# Tuning a minibinder against a nuclear transport factor 2 family protein

The target was a nuclear transport factor 2 family protein from Pseudomonadota.

Target sequence: MDTDARALHSLAQTYFDGAYEMDADKFASIFHPSSSVTKVGDDGNVNVTPIGTWLAAVRNMKAPKQQGLERRDQILSIDVDGELALLKLKLQIPPRYFTDMLSCLKVNGTWKIAQKVMTSKT

Starting minibinder, 63 residues: SEEEERRLERRLQALRRRLRQASPEERPAIRKQMQDVIGQFARFDPDGPFGSEKFERYVRQLK

Backbone model:
């Protein structure tokens, strides 16, 4: 059984649980400290949020779990090439629906998210 | 509340002024404080980390 595939699947589950619980510590365990979250804003500009700022926001948000919201987490693909991987995920925090691409690197034997690029719809 | 949000905005602007005057050695600590203040705005804008224009304006101030 491919050890990297298992580890990346586990990383995706931690990511989904982090989002459902708004658990910044779960996110911190899988994001590299130099990583960022990138999206196109409503004004058409590209916005890059450093992960530390994003985690601080997560700590101040009400969790979907506490609101009783329905989760619909999907792993669309896990592509692995040596110490590089790309995860394509879908999840929801109603009324928002997210498509996330997580670029991952194996750093000292452990997979970490190096960059998150995302879109959302309502 | 609006009063609490305005207080956070004032604190963010004070930190921004300190950042402009800071040495390279001081900047990381000030940026960390700014990150924490920006994160607290999520209490008033739950869509912020998902890309609200208001949150993005605050994030841009880290530069």
């Amino acid at each position: 059984m491919d050890t990297d595939a298992r580890a990346l699947h586990s990383l995706a589950q931690t990511y989904f649980d982090g989002a459902y619980e708004m658990d910044a510590d779960k996110f911190a365990s899988i994001f590299h400290p130099s990583s960022s979250v990138t999206k196109v804003g409503d004004d058409g500009n590209v916005n890059v949020t450093p992960i530390g700022t994003w985690l601080a926001a997560v700590r101040n948000m009400k969790a979907p779990k506490q609101q009783g919201l329905e989760r619909r987490d999907q792993i669309l693909s896990i592509d692995v090439d040596g110490e590089l991987a790309l995860l394509k995920l879908k999840l929801q925090i109603p009324p928002r629906y997210f498509t996330d691409m997580l670029s991952c690197l194996k750093v000292n034997g452990t997979w970490k998210i190096a960059q998150k690029v995302m879109t959302s719809k309502t | 509340s609006e009063e609490e949000e305005r207080r956070l905005e004032r604190r963010l602007q004070a930190l921004r002024r300190r950042l402009r005057q800071a040495s390279p050695e001081e900047r990381p600590a000030i940026r960390k404080q700014m990150q924490d203040v920006i994160g607290q705005f999520a209490r008033f804008d739950p869509d912020g980390p998902f890309g609200s224009e208001k949150f993005e304006r605050y994030v841009r101030q880290l530069k």

The site centered on a target helix running from Gly52 to Asn60, followed by Met61. Nearby strands supplied Lys39, Asn47, Thr49, Arg96 and Phe98, and a loop carried the acidic Asp42 and Asp43. The binder met this surface with its second helix, its third helix and the loop between them.

All structures and outcomes here were computed, so each change in binding is a prediction rather than a measurement. In each step, a script mutated the best design so far, called the baseline. Mutated residues always belong to the binder.

## 1. Leu62 to Met

Leu62, near the end of the third helix, rested against target Thr53. With Met there, predicted binding was stronger, and this design became the baseline.

Met62 only grazed Thr53, but contacts shifted elsewhere. Binder Gln35 gained a hydrogen bond to the Thr53 backbone, binder Ala42 and Pro49 reached target Met61 and Trp54 respectively, and binder Phe50 left target Arg96. The benefit may have come from this resettling.

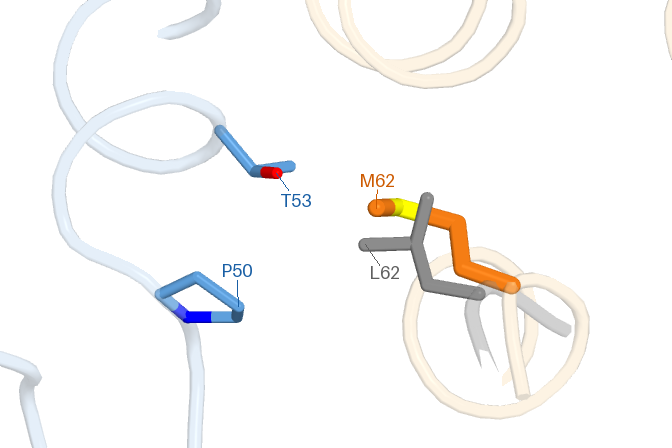
Leu62 to Met beside target Pro50 and Thr53, with the old side chain gray, the new one orange and target residues blue. Throughout, dashed lines are the polar contacts of just the one model drawn; the description keeps to bonds found in a majority of the models.

## 2. Gly39 to Leu

Gly39, in the second helix, hydrogen-bonded through its backbone to target Asn60. Leu made predicted binding far weaker, and the baseline stood.

The variant could not be placed reliably on the target. Glycine lets helices approach closely, so a likely explanation is that leucine had no room.

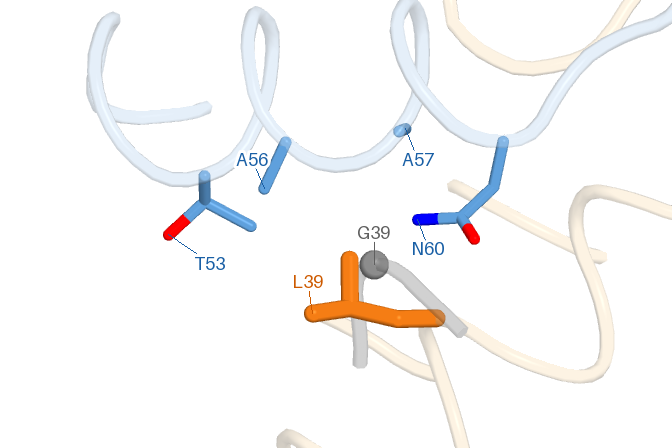
Gly39 to Leu with target Thr53, Ala56, Ala57 and Asn60.

## 3. Glu56 to Phe

In the third helix, Glu56 formed a salt bridge with target Lys39 and a hydrogen bond with target Asn47. Predicted binding grew stronger with Phe, which was carried forward.

The ring lay against target Lys39, Gly41 and Asn47, and binder Phe50 regained target Arg96. An aromatic face can cover a glycine and the hydrocarbon stem of a lysine, which probably outweighed the lost polar bonds.

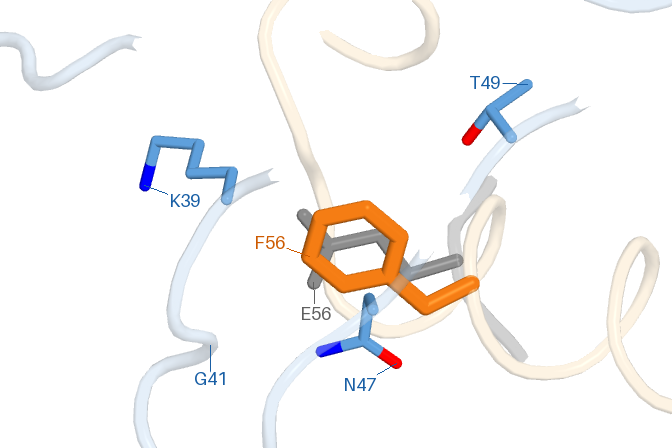
Glu56 to Phe with target Lys39, Gly41, Asn47 and Thr49.

## 4. Gln40 to Met and Phe56 to Leu

Gln40, in the second helix, only brushed target Asn60, while Phe56 covered target Lys39, Gly41 and Asn47. Together the mutations gave much weaker predicted binding, and neither was kept.

Met40 remained peripheral, whereas Leu56 held on to Asn47 alone. Losing the ring is a plausible cause, though the pairing leaves each mutation's share uncertain.

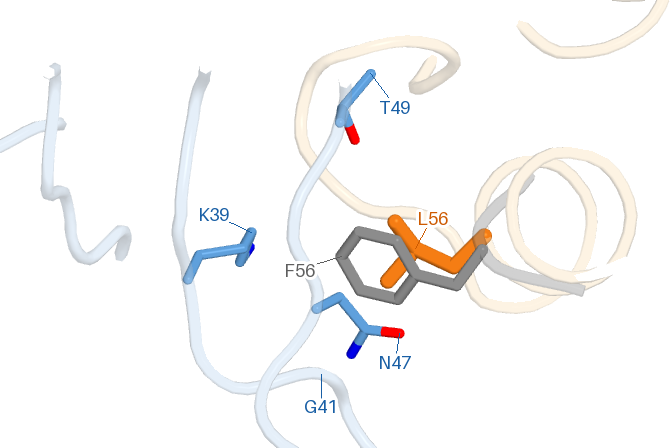
Phe56 to Leu with target Lys39, Gly41, Asn47 and Thr49.

## 5. Phe50 to Tyr

Phe50, in the binder's loop, nestled among target Met22, Met61, Ile93, Arg96 and Phe98. Predicted binding was about the same with Tyr, so Phe stayed.

Tyr50 kept all those neighbors except Ile93. This largely hydrophobic patch seemed to tolerate a hydroxyl without rewarding it.

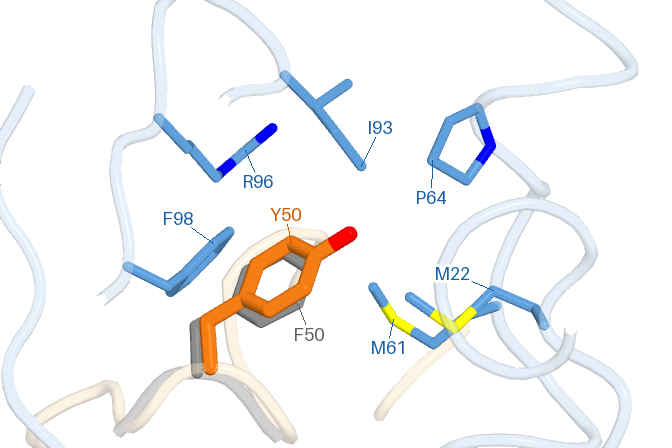
Phe50 to Tyr among target Met22, Met61, Pro64, Ile93, Arg96 and Phe98.

## 6. Arg43 to Asp

Arg43, in the second helix, leaned on target Asn60 and hydrogen-bonded to it. Asp weakened predicted binding and was dropped.

Asp43 scarcely reached Asn60. Its side chain was probably too short, although the reversed charge may also have mattered.

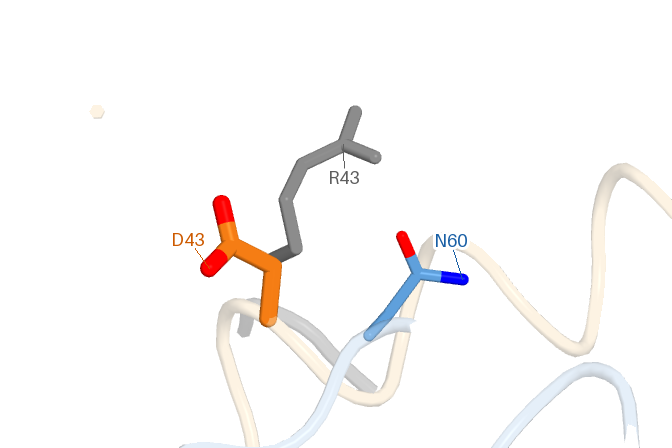
Arg43 to Asp beside target Asn60.

## 7. Glu53 to Ser and Phe55 to Ile

Both positions lie in the third helix. Glu53 touched target Gly41 and hydrogen-bonded to the backbone of target Asp42, despite the negative charges nearby. Phe55 lay against target Thr49 and Ala57. The double mutant's predicted binding was far weaker, leaving the baseline in place.

Both new side chains made only glancing contacts, and binder Gln35 lost its hydrogen bond to target Thr53. The smaller residues apparently loosened the wider interface, but neither can be blamed alone.

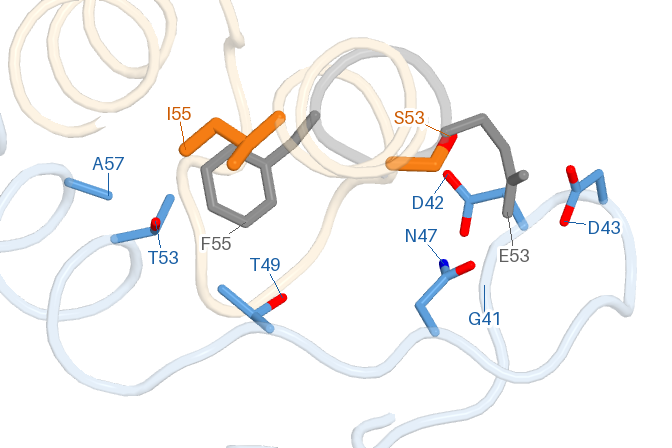
Glu53 to Ser and Phe55 to Ile with target Gly41, Asp42, Asp43, Asn47, Thr49, Thr53 and Ala57.

## 8. Phe56 to Leu and Arg60 to Gly

Phe56 spanned target Lys39, Gly41 and Asn47, and Arg60, a helical turn later, hydrogen-bonded to that same Asn47. Predicted binding came out much weaker, and the pair was discarded.

Leu56 again retained only Asn47, while Gly60 made no lasting contact. Lost packing, the missing hydrogen bond and glycine's tendency to destabilize helices could all have contributed.

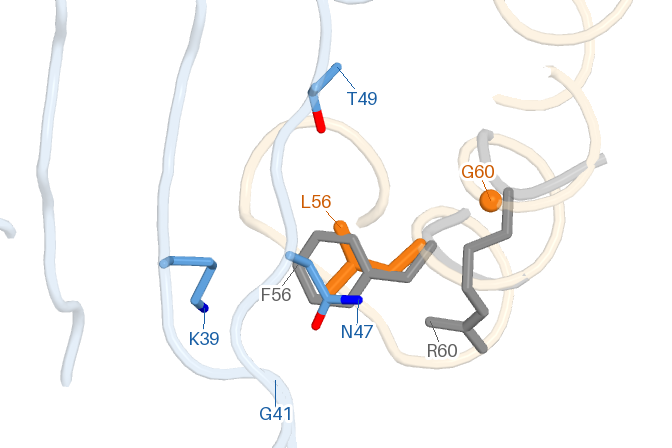
Phe56 to Leu and Arg60 to Gly with target Lys39, Gly41, Asn47 and Thr49.

## 9. Arg43 to Lys

Here Lys replaced the arginine that touched and hydrogen-bonded to target Asn60. Predicted binding hardly moved, and the baseline kept Arg.

Lys43 still lay against Asn60, without the hydrogen bond. Taken with the Asp result, this suggests that length or positive charge mattered more than that bond.

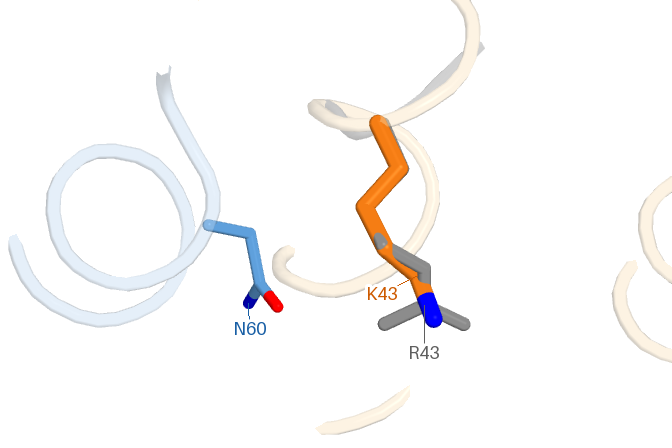
Arg43 to Lys beside target Asn60.

## 10. Asp47 to Ala and Phe55 to Ser

Asp47, in the binder's loop, formed a salt bridge with target Arg96, and Phe55 contacted target Thr49 and Ala57. Changing both left predicted binding far weaker, so the baseline held.

Ala47 could not form the salt bridge, and Ser55 had no persistent partner. Either loss could explain the result, although this step and step 7 both removed the Phe55 ring, hinting that it mattered.

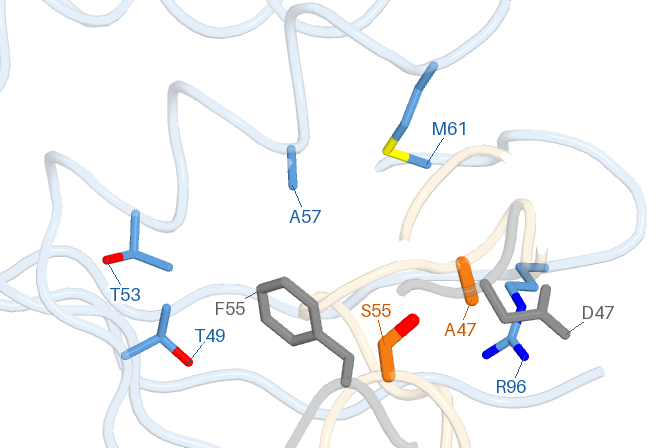
Asp47 to Ala and Phe55 to Ser with target Thr49, Thr53, Ala57, Met61 and Arg96.

## 11. Phe41 to Leu and Pro46 to Glu

Phe41, in the second helix, had no consistent contact with the target, and Pro46, in the loop, only skimmed target Met61. Predicted binding was stronger, and both mutations entered the baseline.

The new residues were just as remote. However, binder Phe50 picked up target Trp54 and Val58 while leaving Ile93, and binder Pro49 traded its backbone hydrogen bond to Trp54 for packing. The loop may have settled differently, but the contacts do not show which mutation helped.

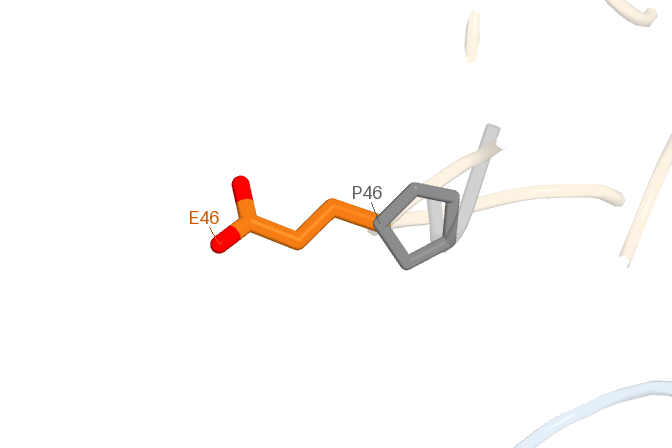
Pro46 to Glu, with no target residue near enough to be drawn.

## 12. Gly39 to Met and Gln40 to Ser

These second-helix neighbors sat by target Asn60, Gly39 bonding to it through the backbone and Gln40 touching it lightly. Far weaker predicted binding ruled the pair out.

No dependable binding arrangement emerged. Crowding at position 39 would fit the earlier Leu result, though a contribution from Ser40 cannot be excluded.

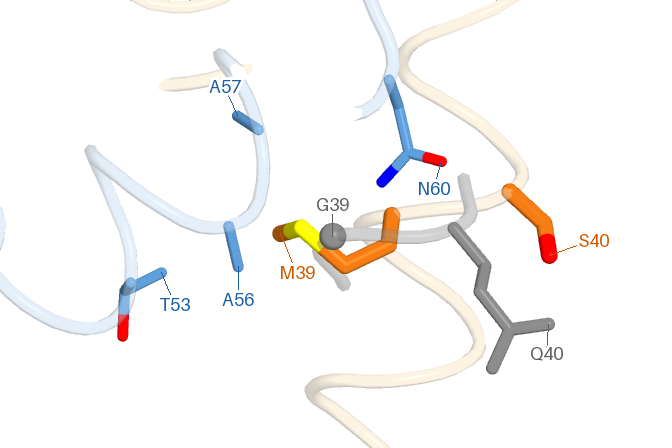
Gly39 to Met and Gln40 to Ser with target Thr53, Ala56, Ala57 and Asn60.

## 13. Phe56 to Ser

In the current baseline, Phe56 rested on target Lys39 and Asn47. With Ser, predicted binding was weaker, and Phe was retained.

Ser56 hydrogen-bonded to Asn47 but lost Lys39, and binder Phe50 slipped off target Val58. As with the original Glu, a polar bond seemed a poor substitute for the ring's broad surface.

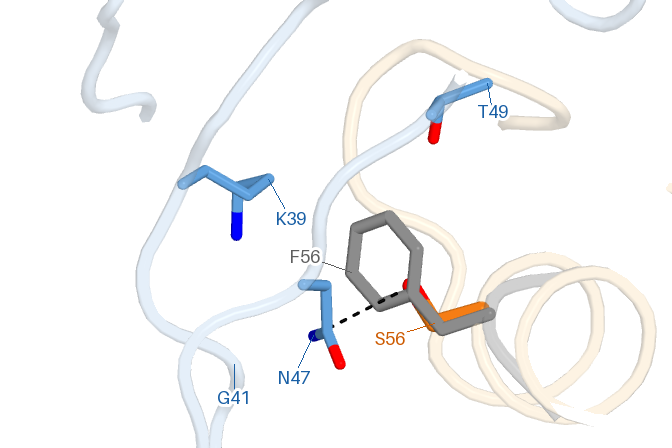
Phe56 to Ser with target Lys39, Gly41, Asn47 and Thr49.

## 14. Gln35 to Phe and Gly39 to Tyr

Gln35, in the second helix, lay over target Gly52 and Thr53 and hydrogen-bonded to the latter's backbone. Gly39 made its backbone bond to target Asn60. The two aromatics made predicted binding much weaker and were not kept.

The variant's position on the target was too uncertain to read contacts from. Tyr39 probably obstructed the close approach of the helices, and Phe35 lacks glutamine's hydrogen-bonding amide.

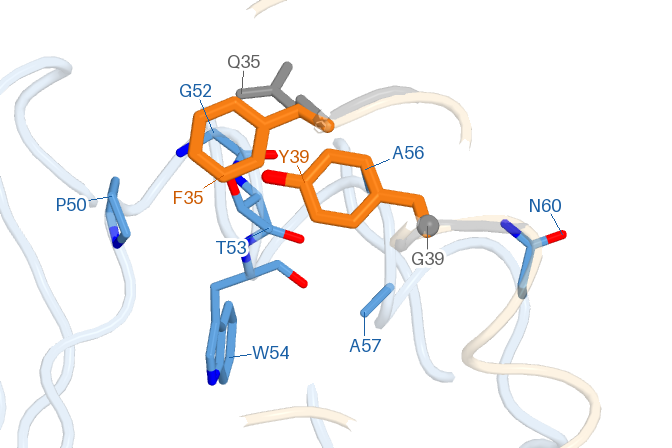
Gln35 to Phe and Gly39 to Tyr, laid onto the baseline's pose, near target Gly52, Thr53, Ala56, Ala57 and Asn60.

## 15. Val59 to Ala

Val59, in the third helix, sat against target Thr49. Trimming it to Ala weakened predicted binding, so Val remained.

Ala59 still touched Thr49, but binder Met62 lost target Pro50 and binder Phe50 lost target Met61. New contacts, including a salt bridge from binder Glu53 to target Lys39, evidently did not compensate. Valine's bulk may have helped seat the helix.

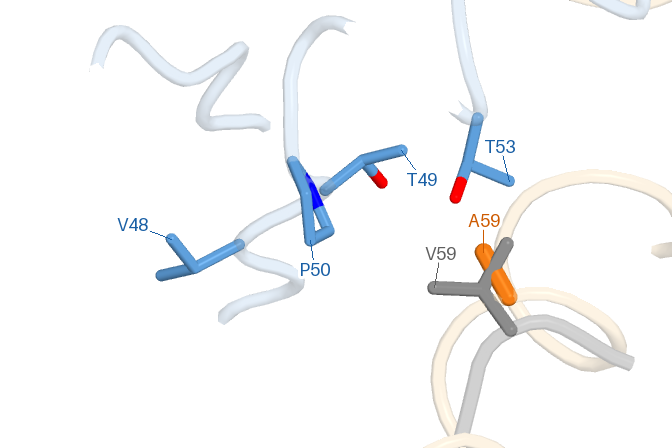
Val59 to Ala with target Val48, Thr49, Pro50 and Thr53.

## 16. Gln35 to Glu

Gln35 contacted target Gly52 and Thr53, with a hydrogen bond to the Thr53 backbone. Predicted binding was essentially unchanged by Glu, and the baseline stayed.

Glu35 preserved those contacts and added a hydrogen bond to the Thr53 side chain, while binder Met62 lost target Pro50. Shape and hydrogen bonding appeared to count for more than charge here.

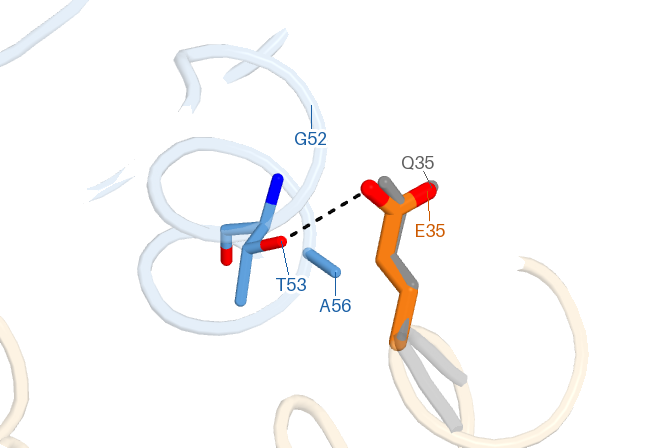
Gln35 to Glu with target Gly52, Thr53 and Ala56.

## 17. Gly39 to Thr

This mutation put a small, branched side chain on the residue whose backbone bonded to target Asn60. Predicted binding was far weaker, and Gly was kept.

Thr39 preserved that bond and pressed against target Ala56 and Ala57. Yet binder Gln35 lost target Gly52 and its bond to Thr53, and binder Ile38 also came away from Thr53. Even this modest side chain seemed to wedge the helices apart, consistent with the Leu, Met and Tyr variants.

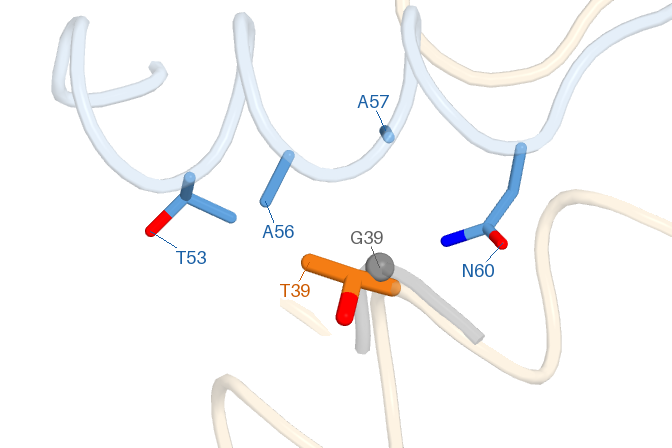
Gly39 to Thr with target Thr53, Ala56, Ala57 and Asn60.

## 18. Glu46 to Val and Glu53 to Gln

Glu46 made only marginal contact with target Met61. Glu53 touched target Gly41 and bonded to the backbone of target Asp42, close to the like charges of Asp42 and Asp43. Predicted binding stayed about level, and neither mutation was adopted.

Val46 remained at the fringe. Gln53 kept the backbone bond and gained a hydrogen bond to Asp43, but lost Gly41. Removing the charge brought no evident benefit, at least in this pairing.

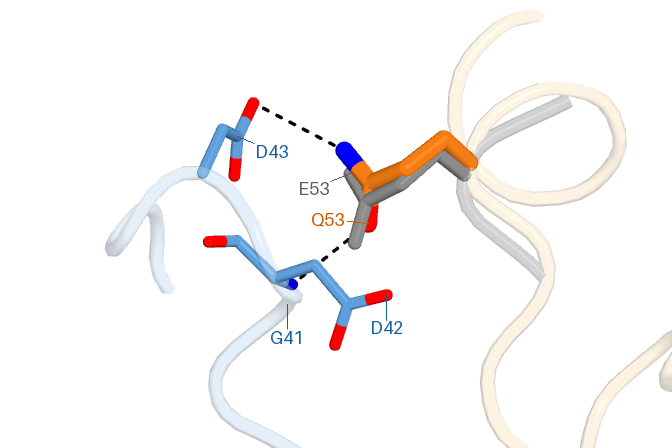
Glu53 to Gln with target Gly41, Asp42 and Asp43.

## The resulting design

The best design came from step 11 and carried Phe41 to Leu, Pro46 to Glu, Glu56 to Phe and Leu62 to Met. Its predicted binding was far stronger than the starting design's, and its interface was modelled with confidence.

Final sequence: SEEEERRLERRLQALRRRLRQASPEERPAIRKQMQDVIGQLARFDEDGPFGSEKFFRYVRQMK

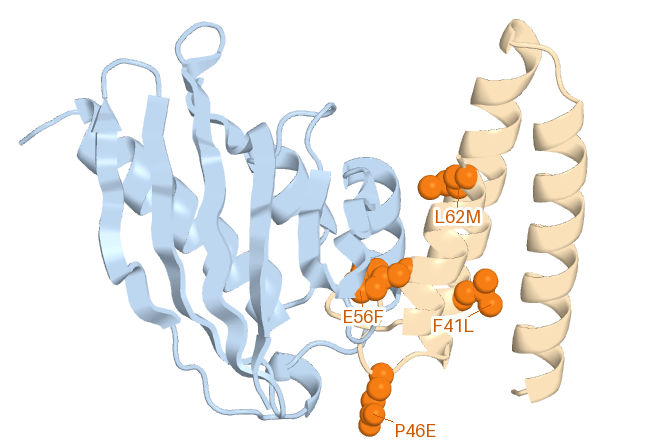
The final complex, with the target pale blue, the binder pale orange and side chains that differ from the start as orange spheres.

## What this target wants from a binder

Against the target helix, the predictions favor glycine at binder position 39. Around it, they favor a hydrogen-bonding Gln or Glu at 35 for target Thr53, and a long, positive Arg or Lys at 43 for target Asn60.

In the binder's loop, they accept Phe or Tyr at 50 for the patch around target Met22, Met61 and Phe98. Along the third helix, they favor Phe at 56 over target Lys39 and Asn47, Val at 59 on target Thr49, and Met over Leu at 62. Binder Leu41 and Glu46 are favored as a pair, apparently indirectly. Binder Asp47, Phe55, Arg60 and a Glu or Gln at 53 look worth keeping, though that evidence comes only from paired mutations.

The predictions argue against Asp at 43, trimming Val59, and trading the Phe56 ring for a smaller or polar residue. Above all, they argue against adding bulk at position 39.